The target is a four-helix bundle protein from the Microgenomates group of bacteria. Its site is a helical surface that combines a polar stretch around His24 and Ser27, the positively charged Arg31 and Arg38, and the aromatic rings of Trp35, Tyr99 and Tyr103.

Target sequence: MTIYHKKLASGDWKQLSFLEQMAHIGSEVIRAVNWKERNKAIADKALERALELIDLTRNTDRTVSQLRELCRVRELLIDFYFGFGNYISSKEEWEKYFYQVTYAAQLKRQK

The starting design is a 94-residue minibinder that meets this surface mainly through its fourth helix and the region where its first two helices join.

Starting sequence: GLSLEELRELDRATKEEAREFRRRLNAAESEKDELRVLKEFASRMQRRFSKNPERRRRFERLFEKFKKYIDDGDPAGAYALFNIMELRVEDLLQ

Predicted complex (target, then binder):
């Protein structure tokens, strides 16, 4: 896996809120899913970026709940991308998942 | 301020618009097409915010980041900010 976000790995990523971090992860996952059957090169690149962002986010100071969510996203993504289909099997399910996760992150940020 | 009925109608209309842009974004045939759709959304949001300065101020920093991702040719980054802006439609009504 290559590091596509070298500038973010140098420190900028840690300055983003968890909501923004999850939104960026979700963007790359949904794009990987959307392109998987249409353009393998774009899908593979989005998958690699998604995995990189997940790993960067896990390496920051996270709550147990946030770490659990990040590990779950990684597991679901690998299951889907390699065609096992045990958990999530459609683009619509991925969109629903990330809507719920980012919505929860927004509520936690609001006072 | 707006009445409760006016707020509900604005919320429904804004959600319908975001849903349409999401459909167009997901149906894009290339990353260039993704950026075109996102740029269209940016233009529409800018016109909407010009009519309501208080709401523009609440979204200004997020919206500038969104436009920067578009200008840099980064559809993944722009899409991430689009998703956050969709979640914050309620803030536009307050």
């Amino acid at each position: 896996m290559t590091i596509y976000h070298k500038k973010l790995a140098s420190g900028d990523w840690k300055q983003l809120s968890f909501l923004e971090q999850m939104a960026h992860i979700g963007s790359e996952v949904i794009r990987a899913v959307n392109w998987k059957e249409r353009n393998k090169a774009i899908a593979d690149k989005a998958l690699e970026r998604a995995l990189e962002l997940i790993d960067l986010t896990r390496n920051t100071d996270r709550t147990v709940s946030q770490l659990r969510e990040l590990c779950r996203v990684r597991e679901l993504l690998i299951d889907f991308y390699f065609g096992f289909g045990n958990y999530i099997s459609s683009k619509e399910e991925w969109e629903k998942y990330f809507y719920q996760v980012t919505y929860a992150a927004q509520l936690k940020r609001q006072k | 301020g707006l009445s409760l009925e006016e707020l509900r109608e604005l919320d429904r209309a804004t959600k319908e618009e975001a849903r349409e842009f999401r459909r167009r974004l997901n149906a894009a045939e290339s990353e260039k097409d993704e950026l075109r759709v996102l740029k269209e959304f940016a233009s529409r949001m800018q016109r909407r915010f010009s009519k309501n300065p208080e709401r523009r101020r609440r979204f200004e920093r997020l919206f500038e980041k969104f436009k920067k991702y578009i200008d840099d040719g980064d559809p993944a980054g722009a899409y991430a900010l689009f998703n956050i802006m969709e979640l914050r439609v309620e803030d536009l009504l307050q």

All structures and outcomes here are computed predictions, not laboratory measurements. Each variant is built on the best design so far, called the parent, and is compared with it. Changes are always made in the binder.

The first variant combines Ala27Phe, Tyr79Pro and Ile84Leu. Ala27, in helix 1, grazes target Arg38. In helix 4, Tyr79 lies against target Ser27, Ile30 and Arg31, and Ile84 against target Glu20 and Ala23. The predicted binding outlook is strongly negative, and the parent stays. The variant has no reliable placement on the target, so new contacts cannot be read. Proline is a plausible culprit because it removes a broad ring and disrupts a helix's backbone hydrogen bonds.

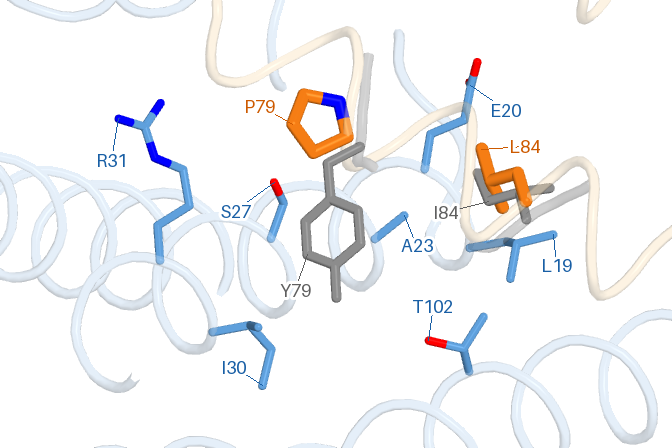
Ile84Leu and Tyr79Pro near target Ala23, Ser27, Ile30 and Arg31, with old side chains gray, new ones orange and target residues blue. Here and below, any dashes link polar atoms that lie close in one sampled model; the description keeps to bonds found in a majority of the models.

Pro75Arg and Leu87Met both fall in helix 4. Pro75 brushes target Arg31, while Leu87 rests on target Tyr99, Thr102 and Tyr103. Following these changes, the binder is expected to bind much less tightly, and its position becomes uncertain. The new arginine may be repelled by target Arg31, though the methionine could also contribute.

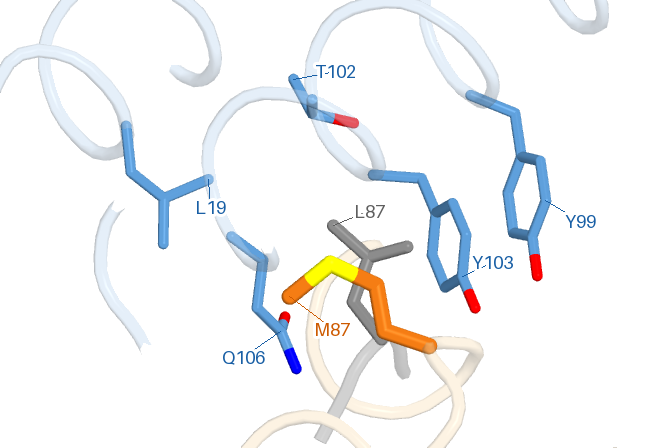
Leu87Met, overlaid on the parent's pose, beside target Tyr99, Thr102 and Tyr103.

Asp74Gln alters a loop residue with no lasting target contact, and Leu87Phe puts a ring in place of that same leucine. Together they lower predicted affinity and leave the pose unresolved. Phenylalanine may be too bulky beside the target's tyrosines, but the loop change is not tested separately.

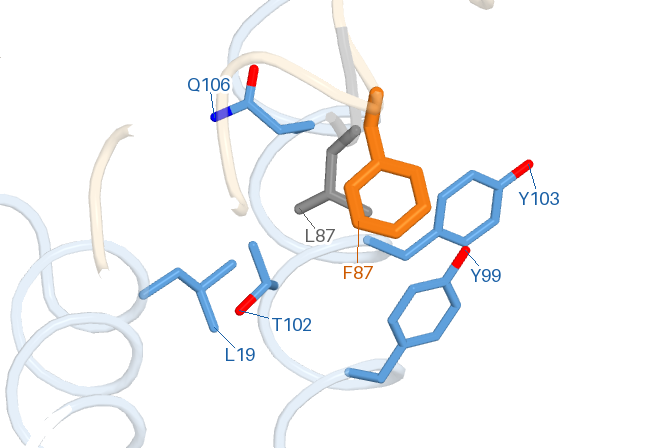
Leu87Phe with target Tyr99, Thr102 and Tyr103.

Consider Ala28Met, Glu29Phe and Lys65His. In the first loop, the backbone of Ala28 hydrogen-bonds to target Arg38, and Glu29 lightly meets target Trp35 and Arg38. Lys65, in helix 3, forms a salt bridge with target Glu20. This set greatly worsens predicted binding, with no dependable pose. Larger side chains may crowd the loop, and histidine, usually neutral, is a poor substitute in a salt bridge.

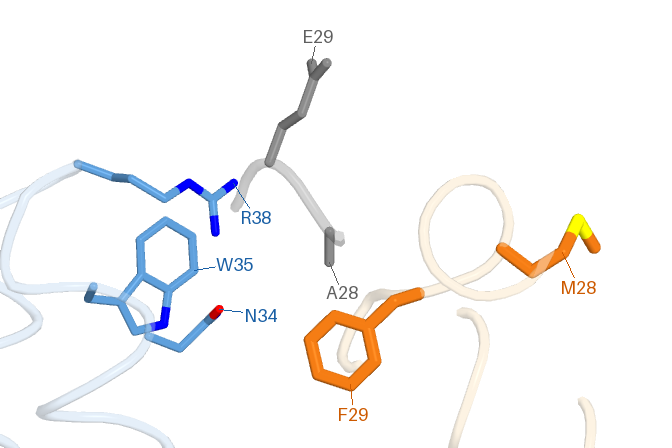
Glu29Phe and Ala28Met, overlaid on the parent's pose, near target Trp35 and Arg38.

Glu34Pro and Tyr79His replace two neighbors of target Arg31. Besides the tyrosine's packing, the parent has a salt bridge to that arginine from Glu34 in helix 2, which also touches target Trp35. The binder bearing these changes falls far below the parent in the prediction and has no settled position. Proline removes the charge and probably distorts helix 2, while histidine offers a smaller ring.

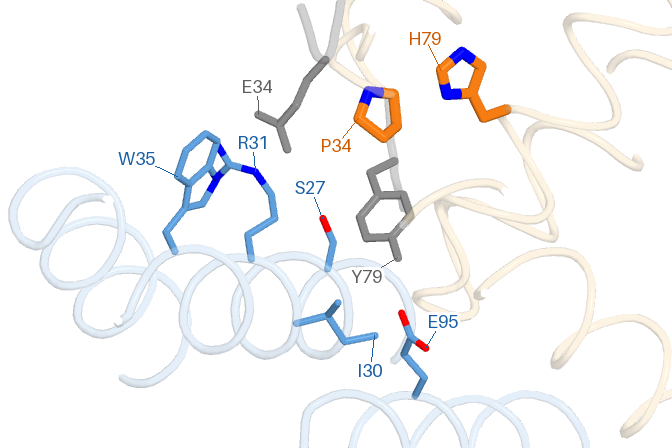
Tyr79His and Glu34Pro, overlaid on the parent's pose, with target Ile30, Arg31 and Trp35.

The next variant carries Glu29Leu in the loop, with Ala76Arg and Ala80Gly in helix 4. Ala76 touches target Arg31 and makes a backbone hydrogen bond to target Ser27, and Ala80 sits against target Ala23 and His24. This binder is predicted to bind far less avidly than the parent, and cannot be placed with confidence. Arginine probably brings unwelcome bulk and charge toward target Arg31, and glycine tends to loosen helices.

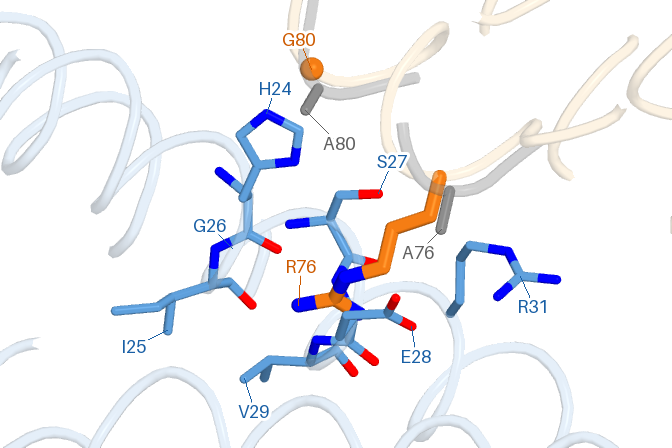
Ala76Arg and Ala80Gly, overlaid on the parent's pose, near target His24, Ser27 and Arg31.

Ala80Gln, Ile84Met and Arg88Thr run along one face of helix 4, where the old residues cover target Glu20, Ala23, His24 and, through Arg88, Gln106. The computed outlook is negative, with no clear pose. Flexible glutamine and methionine may cost more to hold in place, and threonine is a weak helix former, but their effects cannot be separated.

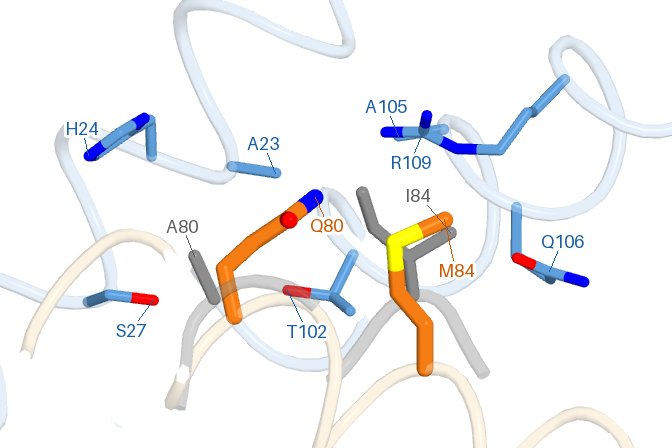
Ala80Gln and Ile84Met with target Ala23, His24, Ser27 and Gln106.

Asn26His replaces a helix 1 residue that hydrogen-bonds to target Glu95. It comes with Ala76Asp and Ala80Asn, at the alanines facing target His24, Ser27 and Arg31. Following these changes, modelled binding is much weaker and the placement is unreliable. Short polar side chains may be costly to bury here, and both favor helices less than alanine does.

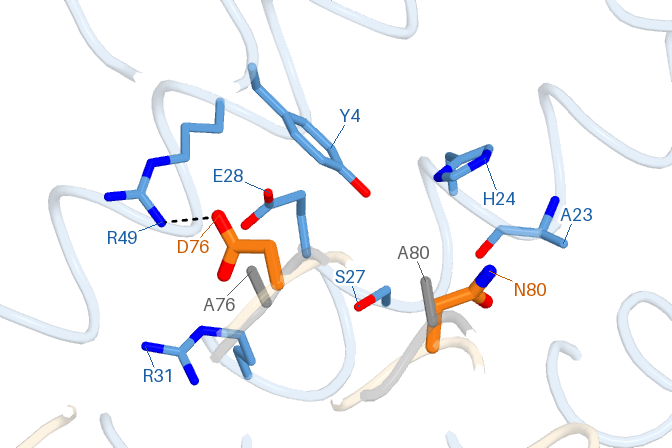
Ala76Asp and Ala80Asn near target His24, Ser27 and Arg31.

Glu29Val, Glu34Lys and Tyr79Glu revisit the loop's light contact with target Trp35 and Arg38, along with the salt bridge and ring that meet target Arg31. They sharply lower predicted affinity, and no trustworthy complex emerges. Lysine would turn attraction to the arginine into repulsion, and glutamate would put a charge beside hydrophobic target Ile30.

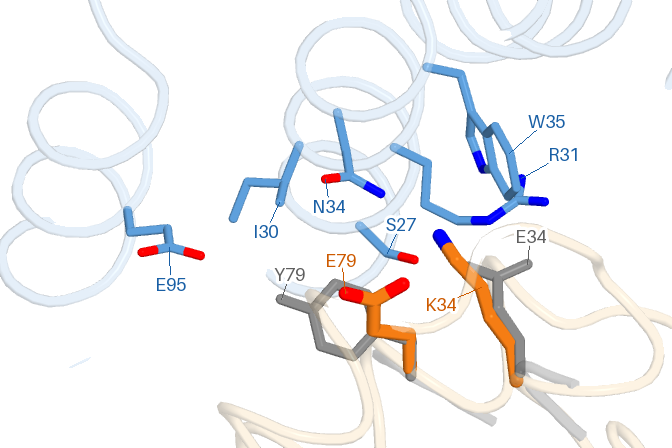
Tyr79Glu and Glu34Lys, overlaid on the parent's pose, with target Ile30, Arg31 and Trp35.

Now take Ala27Phe, Glu31Met and Gly77Thr. Ala27 and Gly77 only skim target Arg38 and His24, respectively, whereas Glu31, in helix 2, forms a salt bridge with target Arg31 and touches target Ile42. The combination greatly worsens computed binding and leaves the pose in doubt, so the starting design remains the parent. Methionine cannot replace the salt bridge, although crowding at the other positions may matter too.

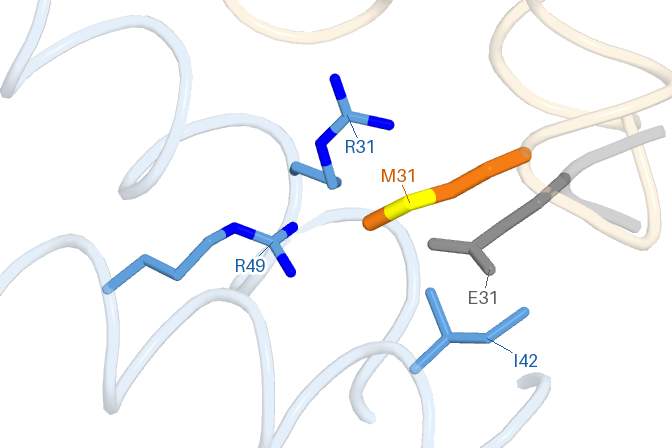
Glu31Met with target Arg31, Ile42 and Arg49.

Ala80Tyr and Asp91Ile enlarge the alanine against target Ala23 and His24 and replace a helix 4 aspartate that just reaches target Gln110. The binder bearing them far outperforms the parent in the prediction and becomes the new parent. Tyr80 keeps the alanine's contacts and adds a backbone hydrogen bond to target Ser27. Ile91 nestles against target Tyr103, Gln106, Leu107 and Gln110, a largely greasy patch that probably suits it better than a carboxylate.

The pose also shifts. Binder Ala28 meets target Trp35, Glu31 gains a salt bridge to target Arg49, and Lys65 leaves target Glu20 to lie near the like-charged target Arg109. The hydrogen bonds from binder Asn26 to target Glu95 and from binder Tyr69 to target His24 disappear. Neither change can be credited alone.

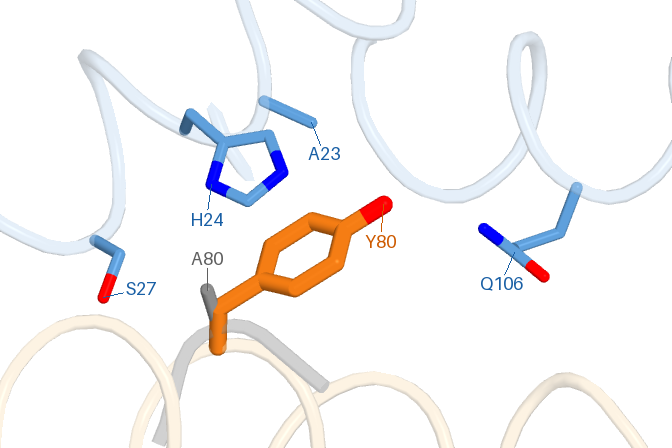
Ala80Tyr with target Ala23, His24 and Ser27.

Ala28Val adds branching to the loop residue that now touches target Trp35 while hydrogen-bonding to target Arg38. This binder is expected to bind about as avidly as the parent, and the change is not kept. Valine preserves both contacts, presumably because the hydrogen bond uses the backbone and the side chain is still compact.

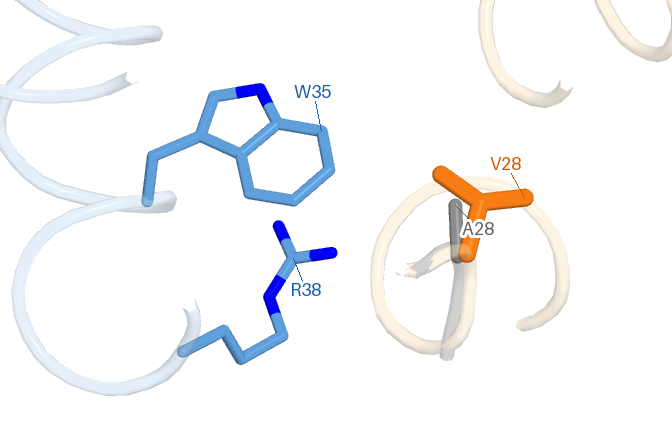
Ala28Val beside target Trp35 and Arg38.

Ala28Gln alters the same position, and Tyr79Gln replaces the ring against target Ser27, Ile30 and Arg31. The predicted outlook is strongly negative, without a secure pose. Every replacement of Tyr79 has accompanied a large loss, suggesting that its broad surface matters, though none is tested alone.

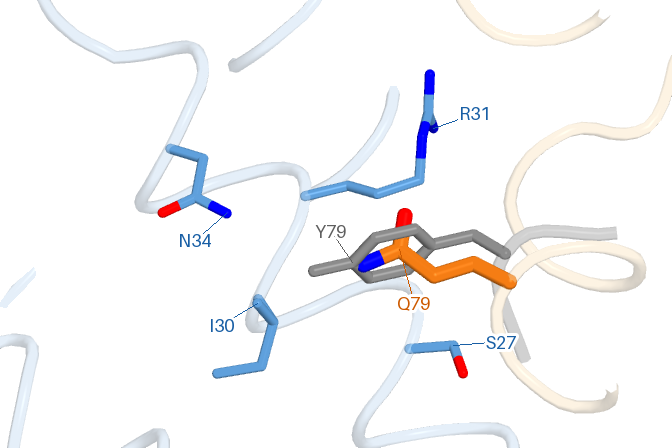
Tyr79Gln with target Ser27, Ile30 and Arg31.

Glu31Lys reverses the charge of a residue that, in this parent, touches target Ile42 and forms salt bridges with target Arg31, Lys45 and Arg49. Following this change, the binder is predicted to bind much less tightly and has no well-defined position. Here the loss belongs to a single change, and the likely reason is repulsion within a cluster of positive charges.

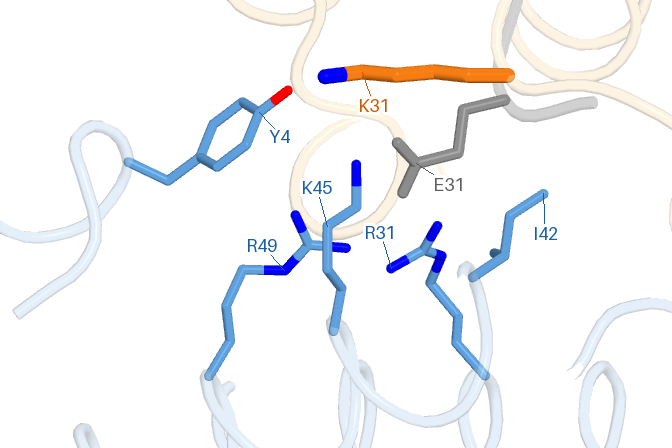
Glu31Lys, overlaid on the parent's pose, among target Arg31, Ile42, Lys45 and Arg49.

Glu31Thr and Glu34Arg replace both glutamates paired with target Arg31, the latter also hydrogen-bonded to target Trp35. Lys65Phe replaces the lysine near target Arg109. These changes greatly lower predicted affinity and leave the placement undetermined. Any relief of repulsion at position 65 is probably outweighed by losing the acids and adding an arginine.

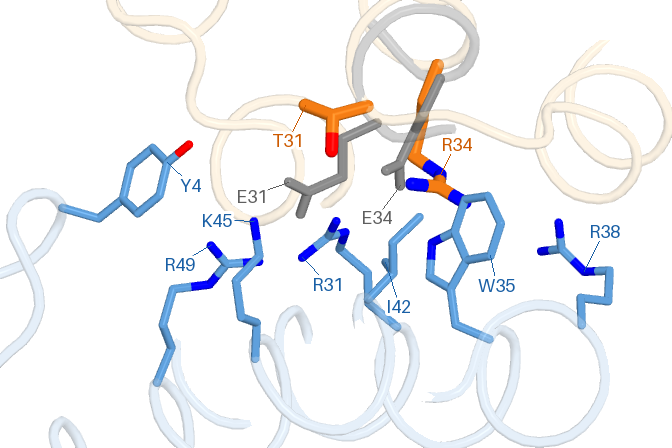
Glu31Thr and Glu34Arg, overlaid on the parent's pose, with target Arg31, Trp35, Lys45 and Arg49.

Consider Leu87Ala, which shortens the side chain resting on target Tyr99, Thr102 and Tyr103. It improves predicted binding and is carried forward. Ala87 touches target Thr102 and Gln106, binder Glu90 now meets target Tyr103, and binder Tyr80 gains a hydrogen bond to target His24 and packing against target Ser27. The unfavorable approach of binder Lys65 to target Arg109 disappears, as do the contacts of binder Glu31 with target Arg49 and binder Pro75 with target Arg31. A smaller residue probably lets helix 4 settle more snugly, consistent with the earlier losses in variants containing methionine or phenylalanine here.

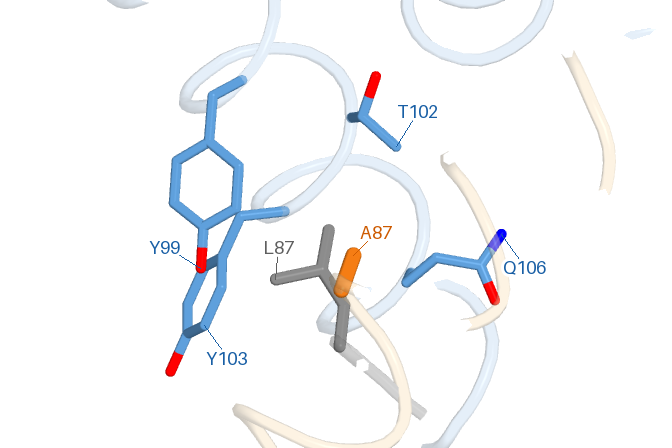
Leu87Ala with target Tyr99, Thr102, Tyr103 and Gln106.

The next variant combines Lys65Glu, Tyr80His and Arg88Gln. Lys65 now has no persistent contact, Tyr80 lies against target Ala23, His24 and Ser27, and Arg88 hydrogen-bonds to target Gln106 while sitting near target Arg109. The binder bearing these changes outperforms the parent in the prediction and replaces it. His80 hydrogen-bonds to target His24 and Ser27 and also reaches target Tyr4. Gln88 keeps the bond to target Gln106 and lies against it, without the like-charge pairing, while Glu65 makes no lasting contact.

Elsewhere, binder Asp72 meets target Ile3 and binder Asp74 hydrogen-bonds to the backbone of target Ile3 and Tyr4, although binder Glu31 loses target Lys45. A compact polar ring and reduced positive charge may both help, but their shares are unknown.

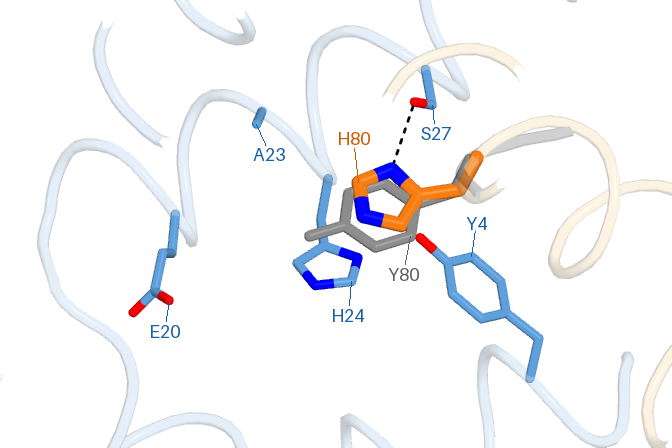
Tyr80His with target Tyr4, Ala23, His24 and Ser27.

Ala28Gln and Glu34His replace two residues that touch target Trp35 and that bond to target Arg38 and Arg31, respectively. This binder is expected to bind far less avidly than the parent, and it lacks a credible pose. Histidine probably forfeits the salt bridge, and glutamine may fit the loop less well than alanine or valine.

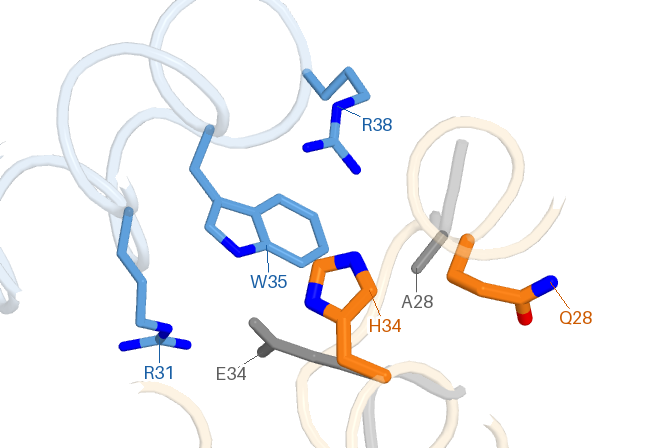
Glu34His and Ala28Gln, overlaid on the parent's pose, near target Arg31, Trp35 and Arg38.

The best design overall is therefore the last parent, which differs from the start by Lys65Glu, Ala80His, Leu87Ala, Arg88Gln and Asp91Ile. Its modelled interface is confident, and it is predicted to bind far better than the starting design.

Final sequence: GLSLEELRELDRATKEEAREFRRRLNAAESEKDELRVLKEFASRMQRRFSKNPERRRRFERLFEEFKKYIDDGDPAGAYHLFNIMEAQVEILLQ

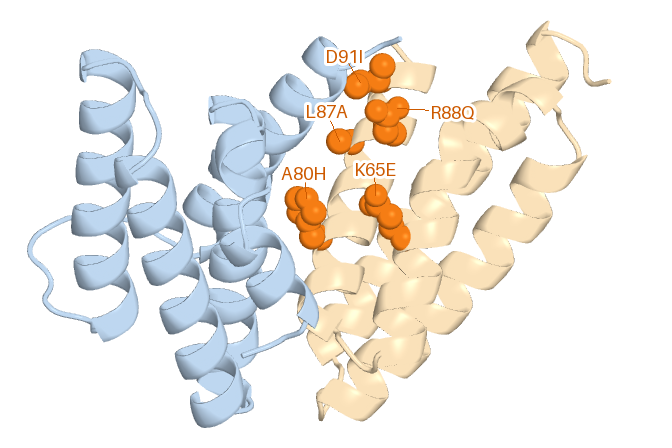
The final complex, with the target pale blue, the binder pale orange and side chains that differ from the start as orange spheres.

The predictions favor a binder that meets target Arg31 with glutamates at positions 31 and 34 and lays Tyr79 across target Ile30 and Arg31. The evidence is most direct for Glu31, the only one of these changed alone. Position 28 suits a compact residue beside target Trp35, with its backbone bonded to target Arg38.

Along helix 4, the favored pattern is a hydrogen-bonding ring at 80 against target His24 and Ser27, a small residue at 87 against target Thr102, a neutral polar residue at 88 for target Gln106, and a hydrophobic one at 91 against target Tyr103 and Leu107. Ala76 and Asp74 extend the interface to the target's N-terminal end. The predictions argue against positive charge facing the target's arginines and, less directly, against proline within the contact helices or large side chains at 28 and 87.